Biochemist: What are the two sequences?

Structural biologist: The target is a bacterial YhcG N-terminal domain-containing protein: MQIQRQNLYTKVIELLNQARQNVTQTINNAMATAYFEIGRMIIEEEQQGKERAEYGKQILNELSERLVVELGKGFSKRNLEQMRQFYLTYSIAQTVSAQFKLTWSHYLKLMRIKDLNERNFYEIEALKNNWSLRELQRQYDSALYTRLTLSKNKKEILSRCM

The starting design is an 88-residue helical minibinder: SDDEDAQLAAAARNALDQFERAIGEYDEALAAGASSSDLEDIENDMAWYEWYLRGLFRDRGHRLSAADLRRYRRLAAEYKRREREYYQ

Structure prediction before any mutation:
Amino acid sequence: MQIQRQNLYTKVIELLNQARQNVTQTINNAMATAYFEIGRMIIEEEQQGKERAEYGKQILNELSERLVVELGKGFSKRNLEQMRQFYLTYSIAQTVSAQFKLTWSHYLKLMRIKDLNERNFYEIEALKNNWSLRELQRQYDSALYTRLTLSKNKKEILSRCM
Amino acid sequence: SDDEDAQLAAAARNALDQFERAIGEYDEALAAGASSSDLEDIENDMAWYEWYLRGLFRDRGHRLSAADLRRYRRLAAEYKRREREYYQ
């Protein structure tokens, strides 16, 4: 009786924590989706002015100056450049990131990872394990992906020699 | 409706929690000697939550608790103090 009530309480707590995570992920998705679309708009505007070399630099400066006045510091030139890169990085249709469930800072760290498979691995693990920004950094610094890939390749080499 | 008010309050409180978390992440990174660009990236999270909450209280504040509004104002002041320190 006591053990089954503890199991019920554990399941209920897990359900309530999942519901809280869903609310958080919805807000994250709204934020990241807006930044993805801003990045797309910047890229499309740059492509329309492609023959004018100074046009791209002028777009980001002008947009940032106007948005910072209206909306605040979150629309610095640097962050607009990050939004542009976010679109370029995640515009591929088959990426896990069709729904952006992590914080913007998580994506800023993930975008620094050049290898698509490695980037996807850390995104999946961060989401699966609810890694904080600090934990994502720690796991990347410890080369988790590389260690797992080397271990898998070692097993493949051994099986082929046998 | 009552369901809409409950959903609005939950979204406001979740955004307040995330805003406070982002402020804490900034403080942790600062103490750890993070670069200016890493600190700016975290500040962008804070700026997003402040912008979202500012609009929410402007447009829906009459449906939200006074306690949540006071919490927003406190966190926004904490954010603005860190913004000033960063640019000095």

Biochemist: And the site?

Structural biologist: The binder's second helix lies across the target's basic Lys73, Arg78 and Arg112 and hydrophobic Met31 and Tyr35. Its first helix meets the target around Val23 and Ile27, and its third reaches Lys73. All structures and binding effects here are computed, not measured in a laboratory.

Biochemist: Would the variant with N14Q and S37D be predicted to bind less well than the start?

Structural biologist: No, far better, so it becomes the running best. In helix 1, Asn14 hydrogen-bonds to the target's Thr24; the longer Gln14 bonds to the Ile27 backbone instead and rests against Thr26. In helix 2, Ser37 only grazes the target's Arg78, whereas Asp37 forms a salt bridge with it. Either swap could be responsible.

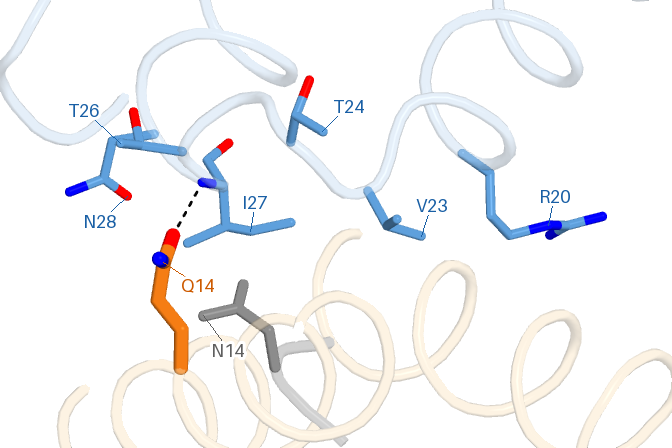
N14Q beside the target's Thr24, Thr26 and Ile27, with the old side chain gray, the new one orange and target residues blue. These views use one predicted model apiece and draw its polar contacts as dashes; some don't hold up in repeat predictions, and the text doesn't count them.

Biochemist: Could Q14I weaken the modelled interaction?

Structural biologist: Yes, greatly. Ile14 nestles against the target's Arg20, Val23, Thr24 and Ile27, but its hydrocarbon side chain cannot hydrogen-bond to the Ile27 backbone. The binder's Ala11 also loses the target's Val23. A polar anchor seems more valuable here than greasy contact.

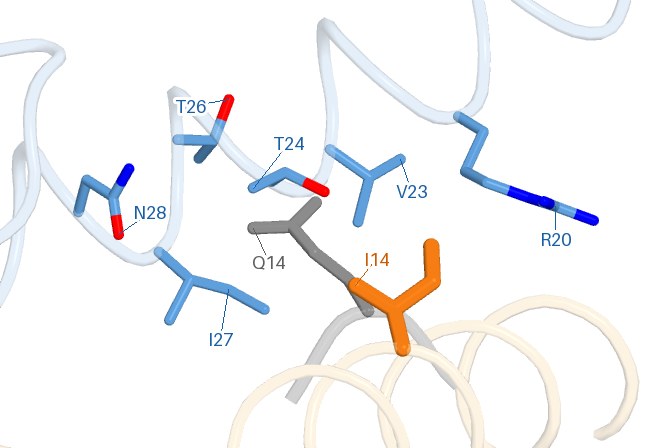
Q14I with the target's Arg20, Val23, Thr24 and Ile27.

Biochemist: Would E83P be a step backward?

Structural biologist: Yes, predicted binding worsens sharply. Glu83, in helix 3, lies against the target's Lys73, which proline hardly reaches. The binder's distant Gln14 loses its hydrogen bond too, so proline may distort the helix and shift the whole binder.

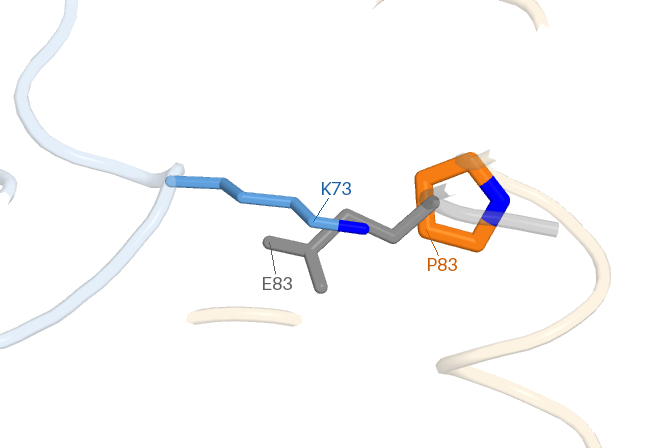
E83P with the target's Lys73.

Biochemist: True or false: R58N with Y87R would boost predicted affinity.

Structural biologist: False; it stays level. Asn58, in helix 2, removes a positive charge near the target's Arg20 and makes no lasting contact. In helix 3, Arg87 leans on the target's Lys73 as tyrosine does, but puts like charges together. The effects may cancel, or both may be small.

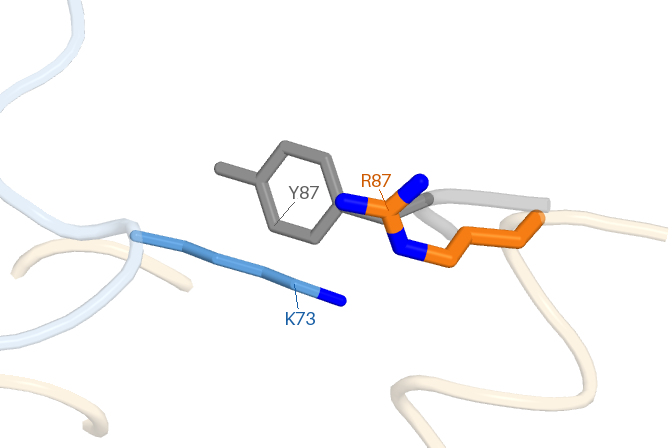
Y87R with the target's Lys73, the old binder overlaid on the new pose.

Biochemist: Would the R58F variant be expected to bind better or worse than the running best?

Structural biologist: Neither; about the same. Phenylalanine also removes the charge near the target's Arg20 and finds no steady partner. That repulsion apparently costs little.

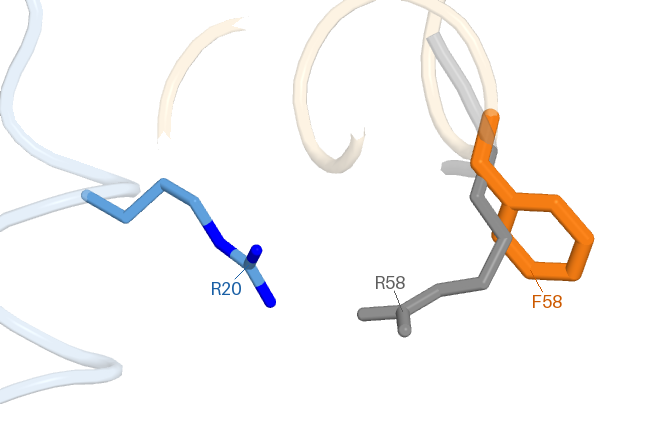
R58F with the target's Arg20.

Biochemist: Tighter or looser after W48M?

Structural biologist: Neither, really, in the prediction. Trp48, in helix 2, covers a hydrophobic patch including the target's Leu16, Ile27, Met31 and Tyr35. Methionine keeps Met31 and Tyr35 and adds Phe75, suggesting that a smaller nonpolar side chain suffices. The running best keeps tryptophan.

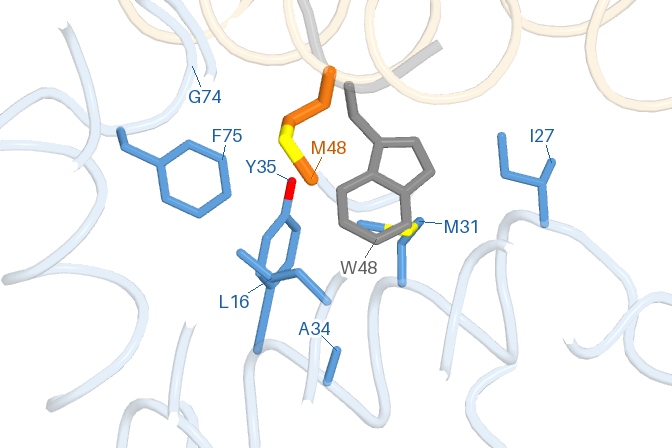
W48M with the target's Ile27, Met31, Tyr35 and Phe75.

Biochemist: Would the E25K variant be predicted to bind less well?

Structural biologist: Yes, much less well, and it has no reliable pose. Glu25, in helix 1, only brushes the target's Leu133, so contacts don't explain this. Reversing a charge may be costly against such a basic surface.

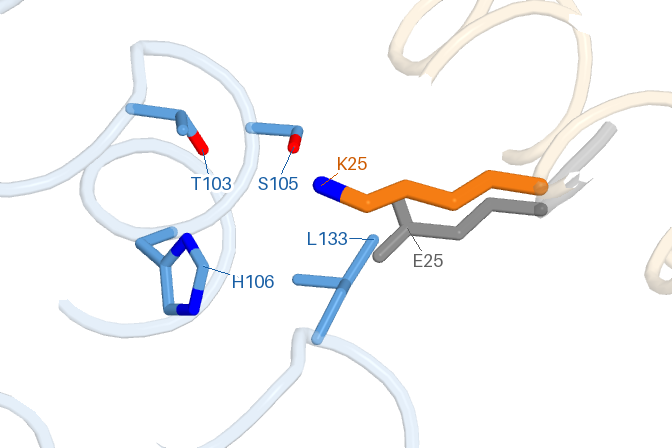
E25K with the target's Ser105, His106 and Leu133.

Biochemist: Could E25Q with E40R weaken the interaction?

Structural biologist: Yes, the prediction is far worse, again with an uncertain pose. Gln25 removes a negative charge. Glu40, in helix 2, hydrogen-bonds to the target's Ser76 and lies against Arg78, which could repel an arginine. I can't divide the blame.

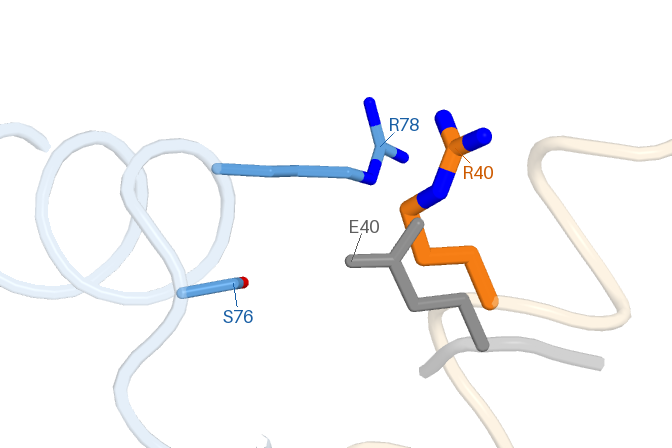
E40R with the target's Ser76 and Arg78.

Biochemist: Would E25R with D38T set the binder back?

Structural biologist: Yes, a long way, by the prediction. Arg25 merely skims the target's Ser105 and Leu133. In helix 2, Thr38 loses aspartate's faint contact with the target's Lys109, and the binder's Gln14 loses its hydrogen bond. These variants lacking Glu25 all fare badly, perhaps through lost negative charge, though only E25K tests that position alone.

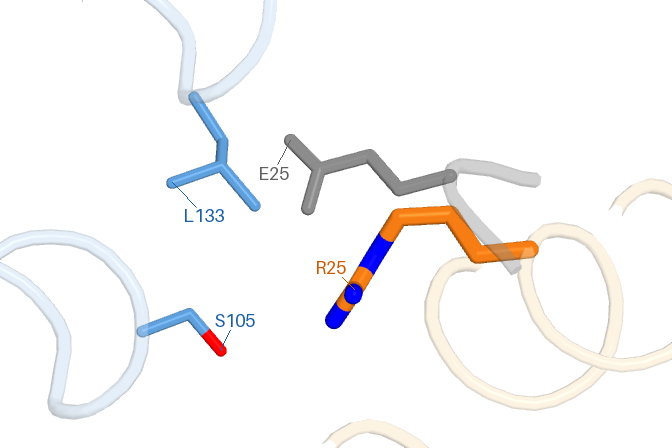
E25R with the target's Ser105 and Leu133.

Biochemist: True or false: A29E with W48F would raise predicted affinity.

Structural biologist: True, it goes up, and this becomes the running best. In helix 1, Ala29 has no steady partner, while Glu29 just reaches the target's oppositely charged Arg134. Phe48 covers less than tryptophan but retains the target's Ile27, Met31 and Tyr35. The binder's Gln18 also gains a hydrogen bond to the target's Asn28. Helix 1 may sit better, though neither swap can take sole credit.

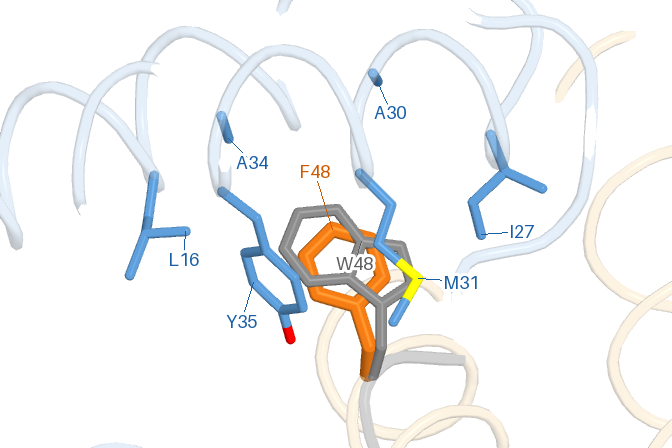
W48F with the target's Ile27, Met31 and Tyr35.

Biochemist: Better or worse with I42V?

Structural biologist: About the same predicted binding. Ile42, in helix 2, sits against the target's Leu133; the shorter valine scarcely reaches it or Ser105. Close packing there seems dispensable, but isoleucine stays.

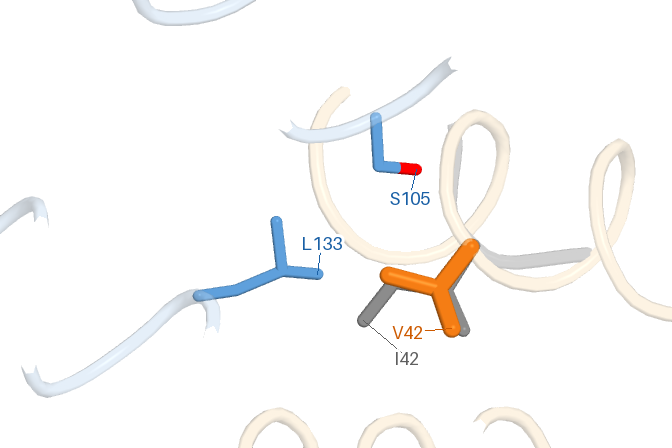
I42V with the target's Ser105 and Leu133.

Biochemist: Tighter or looser after E29D with N44L?

Structural biologist: Much looser, as modelled. Asp29 still grazes the target's Arg134. In helix 2, Leu44 keeps asparagine's contact with the target's Gly74 and Asn79 and adds Trp104, but forfeits the hydrogen bond to Asn79. The binder's Gln18 also lets go of the target's Asn28. Those losses may outweigh new polar contacts from the binder's Asp38 and Asp45, but the swaps can't be separated.

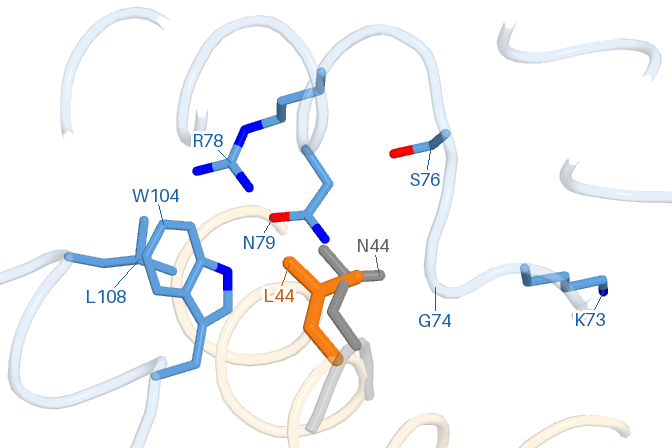
N44L with the target's Gly74, Asn79 and Trp104.

Biochemist: Would the variant with Y52W and R54L bind less well in the model?

Structural biologist: No, about as well, so neither helix 2 swap is kept. Trp52 retains tyrosine's contact with the target's Arg20 and Ile27 and extends to Ala19 and Ala30. Leu54 gives up arginine's slight touch on the target's Leu71. The extra surface brings no evident net gain.

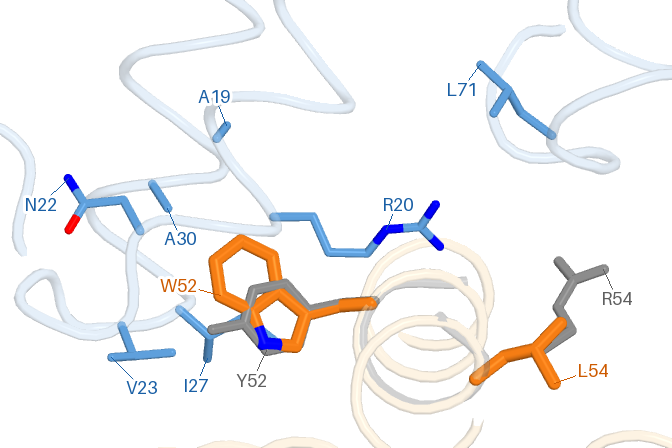
Y52W and R54L with the target's Ala19, Arg20, Ile27, Ala30 and Leu71.

Biochemist: Could D37N weaken the interaction?

Structural biologist: Unlikely; predicted binding stays similar, and aspartate remains. Asn37 still rests on the target's Arg78, without the salt bridge or backbone hydrogen bond. That bridge seems expendable, perhaps because the binder's Glu40 and Asp41 also engage Arg78.

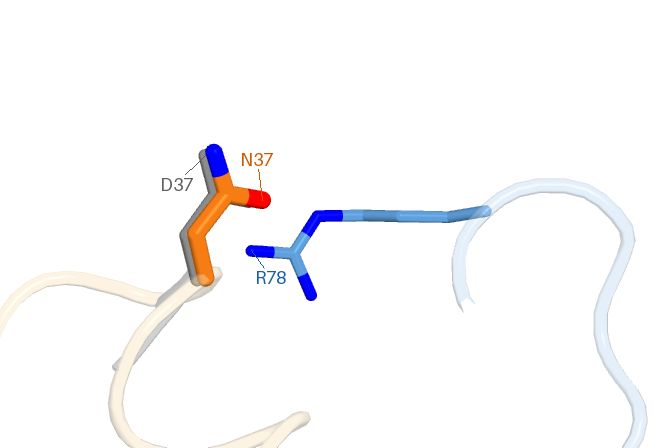
D37N with the target's Arg78.

Biochemist: Would N44Y be a step backward?

Structural biologist: No, a predicted step forward, and the new running best. Tyr44 still lies against the target's Gly74 and Asn79, but hydrogen-bonds to Ser76 instead of Asn79. A broad ring with a polar tip may suit this spot by offering both packing and a hydrogen bond, which leucine cannot.

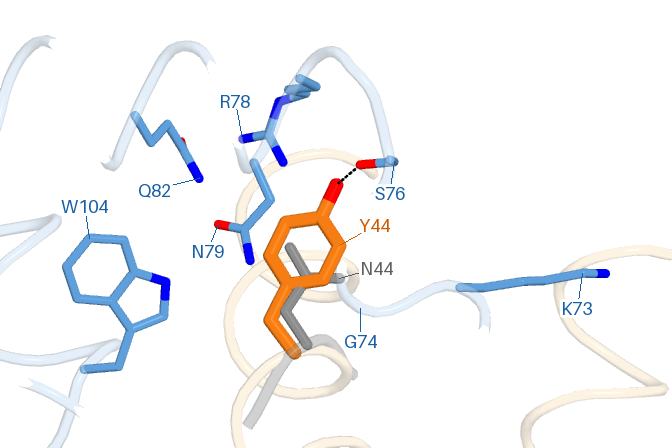
N44Y with the target's Gly74, Ser76 and Asn79.

Biochemist: True or false: D45E with Y52W would boost predicted affinity.

Structural biologist: False; it holds level, so neither is kept. Asp45, in helix 2, hydrogen-bonds to the target's Ser105, including its backbone. The longer Glu45 adds bonds to Thr103 and the Trp104 backbone, while Trp52 meets the target's Arg20 and Ile27 just as tyrosine does. The binder's Glu29 and Arg60 lose contacts, possibly offsetting the gains.

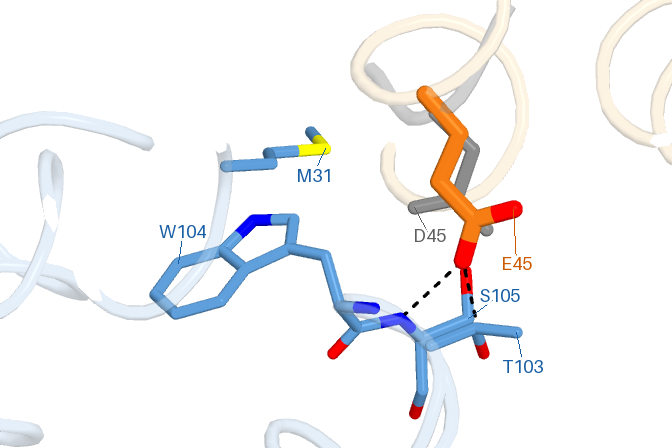
D45E with the target's Thr103, Trp104 and Ser105.

Biochemist: Which design is best overall?

Structural biologist: The one carrying N14Q, A29E, S37D, N44Y and W48F. It is predicted to bind far better than the start, with a confidently modelled interface: SDDEDAQLAAAARQALDQFERAIGEYDEELAAGASSDDLEDIEYDMAFYEWYLRGLFRDRGHRLSAADLRRYRRLAAEYKRREREYYQ

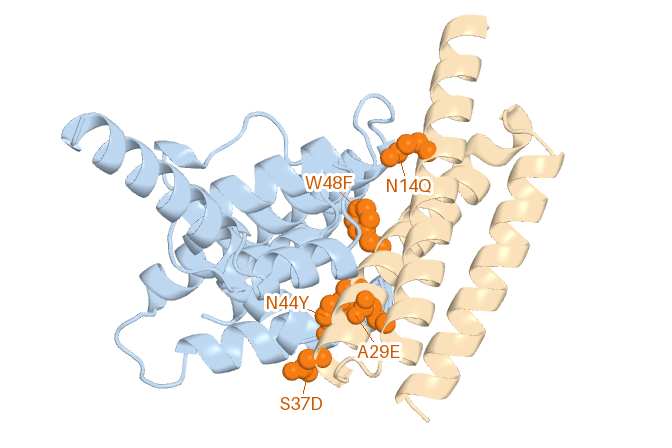
The final complex, with the target pale blue, the binder pale orange and side chains that differ from the start as orange spheres.

Biochemist: So what does this target want from a binder?

Structural biologist: The predictions favor an acidic stretch on the binder's helix 2, with Asp38, Glu40 and Asp41 facing the target's Arg78 and Arg112, and an acid at 45 hydrogen-bonding to its Ser105. They favor tyrosine at binder position 44, bonding to the target's Ser76, and a hydrophobic residue such as phenylalanine at 48, over the target's Met31 and Tyr35.

On helix 1, they favor Gln14 and Gln18 hydrogen-bonding to the target's Ile27 backbone and Asn28, along with Glu25 and possibly Glu29. Binder positions 37, 42, 52 and 58 appear tolerant of the swaps tried.

They argue against isoleucine at 14, a positive charge at 25 and proline at 83. Arginine at 40 and leucine at 44 are suspect too, though each appears only alongside another swap. Extra contacts alone don't reliably improve predicted binding, especially when they cost an existing hydrogen bond.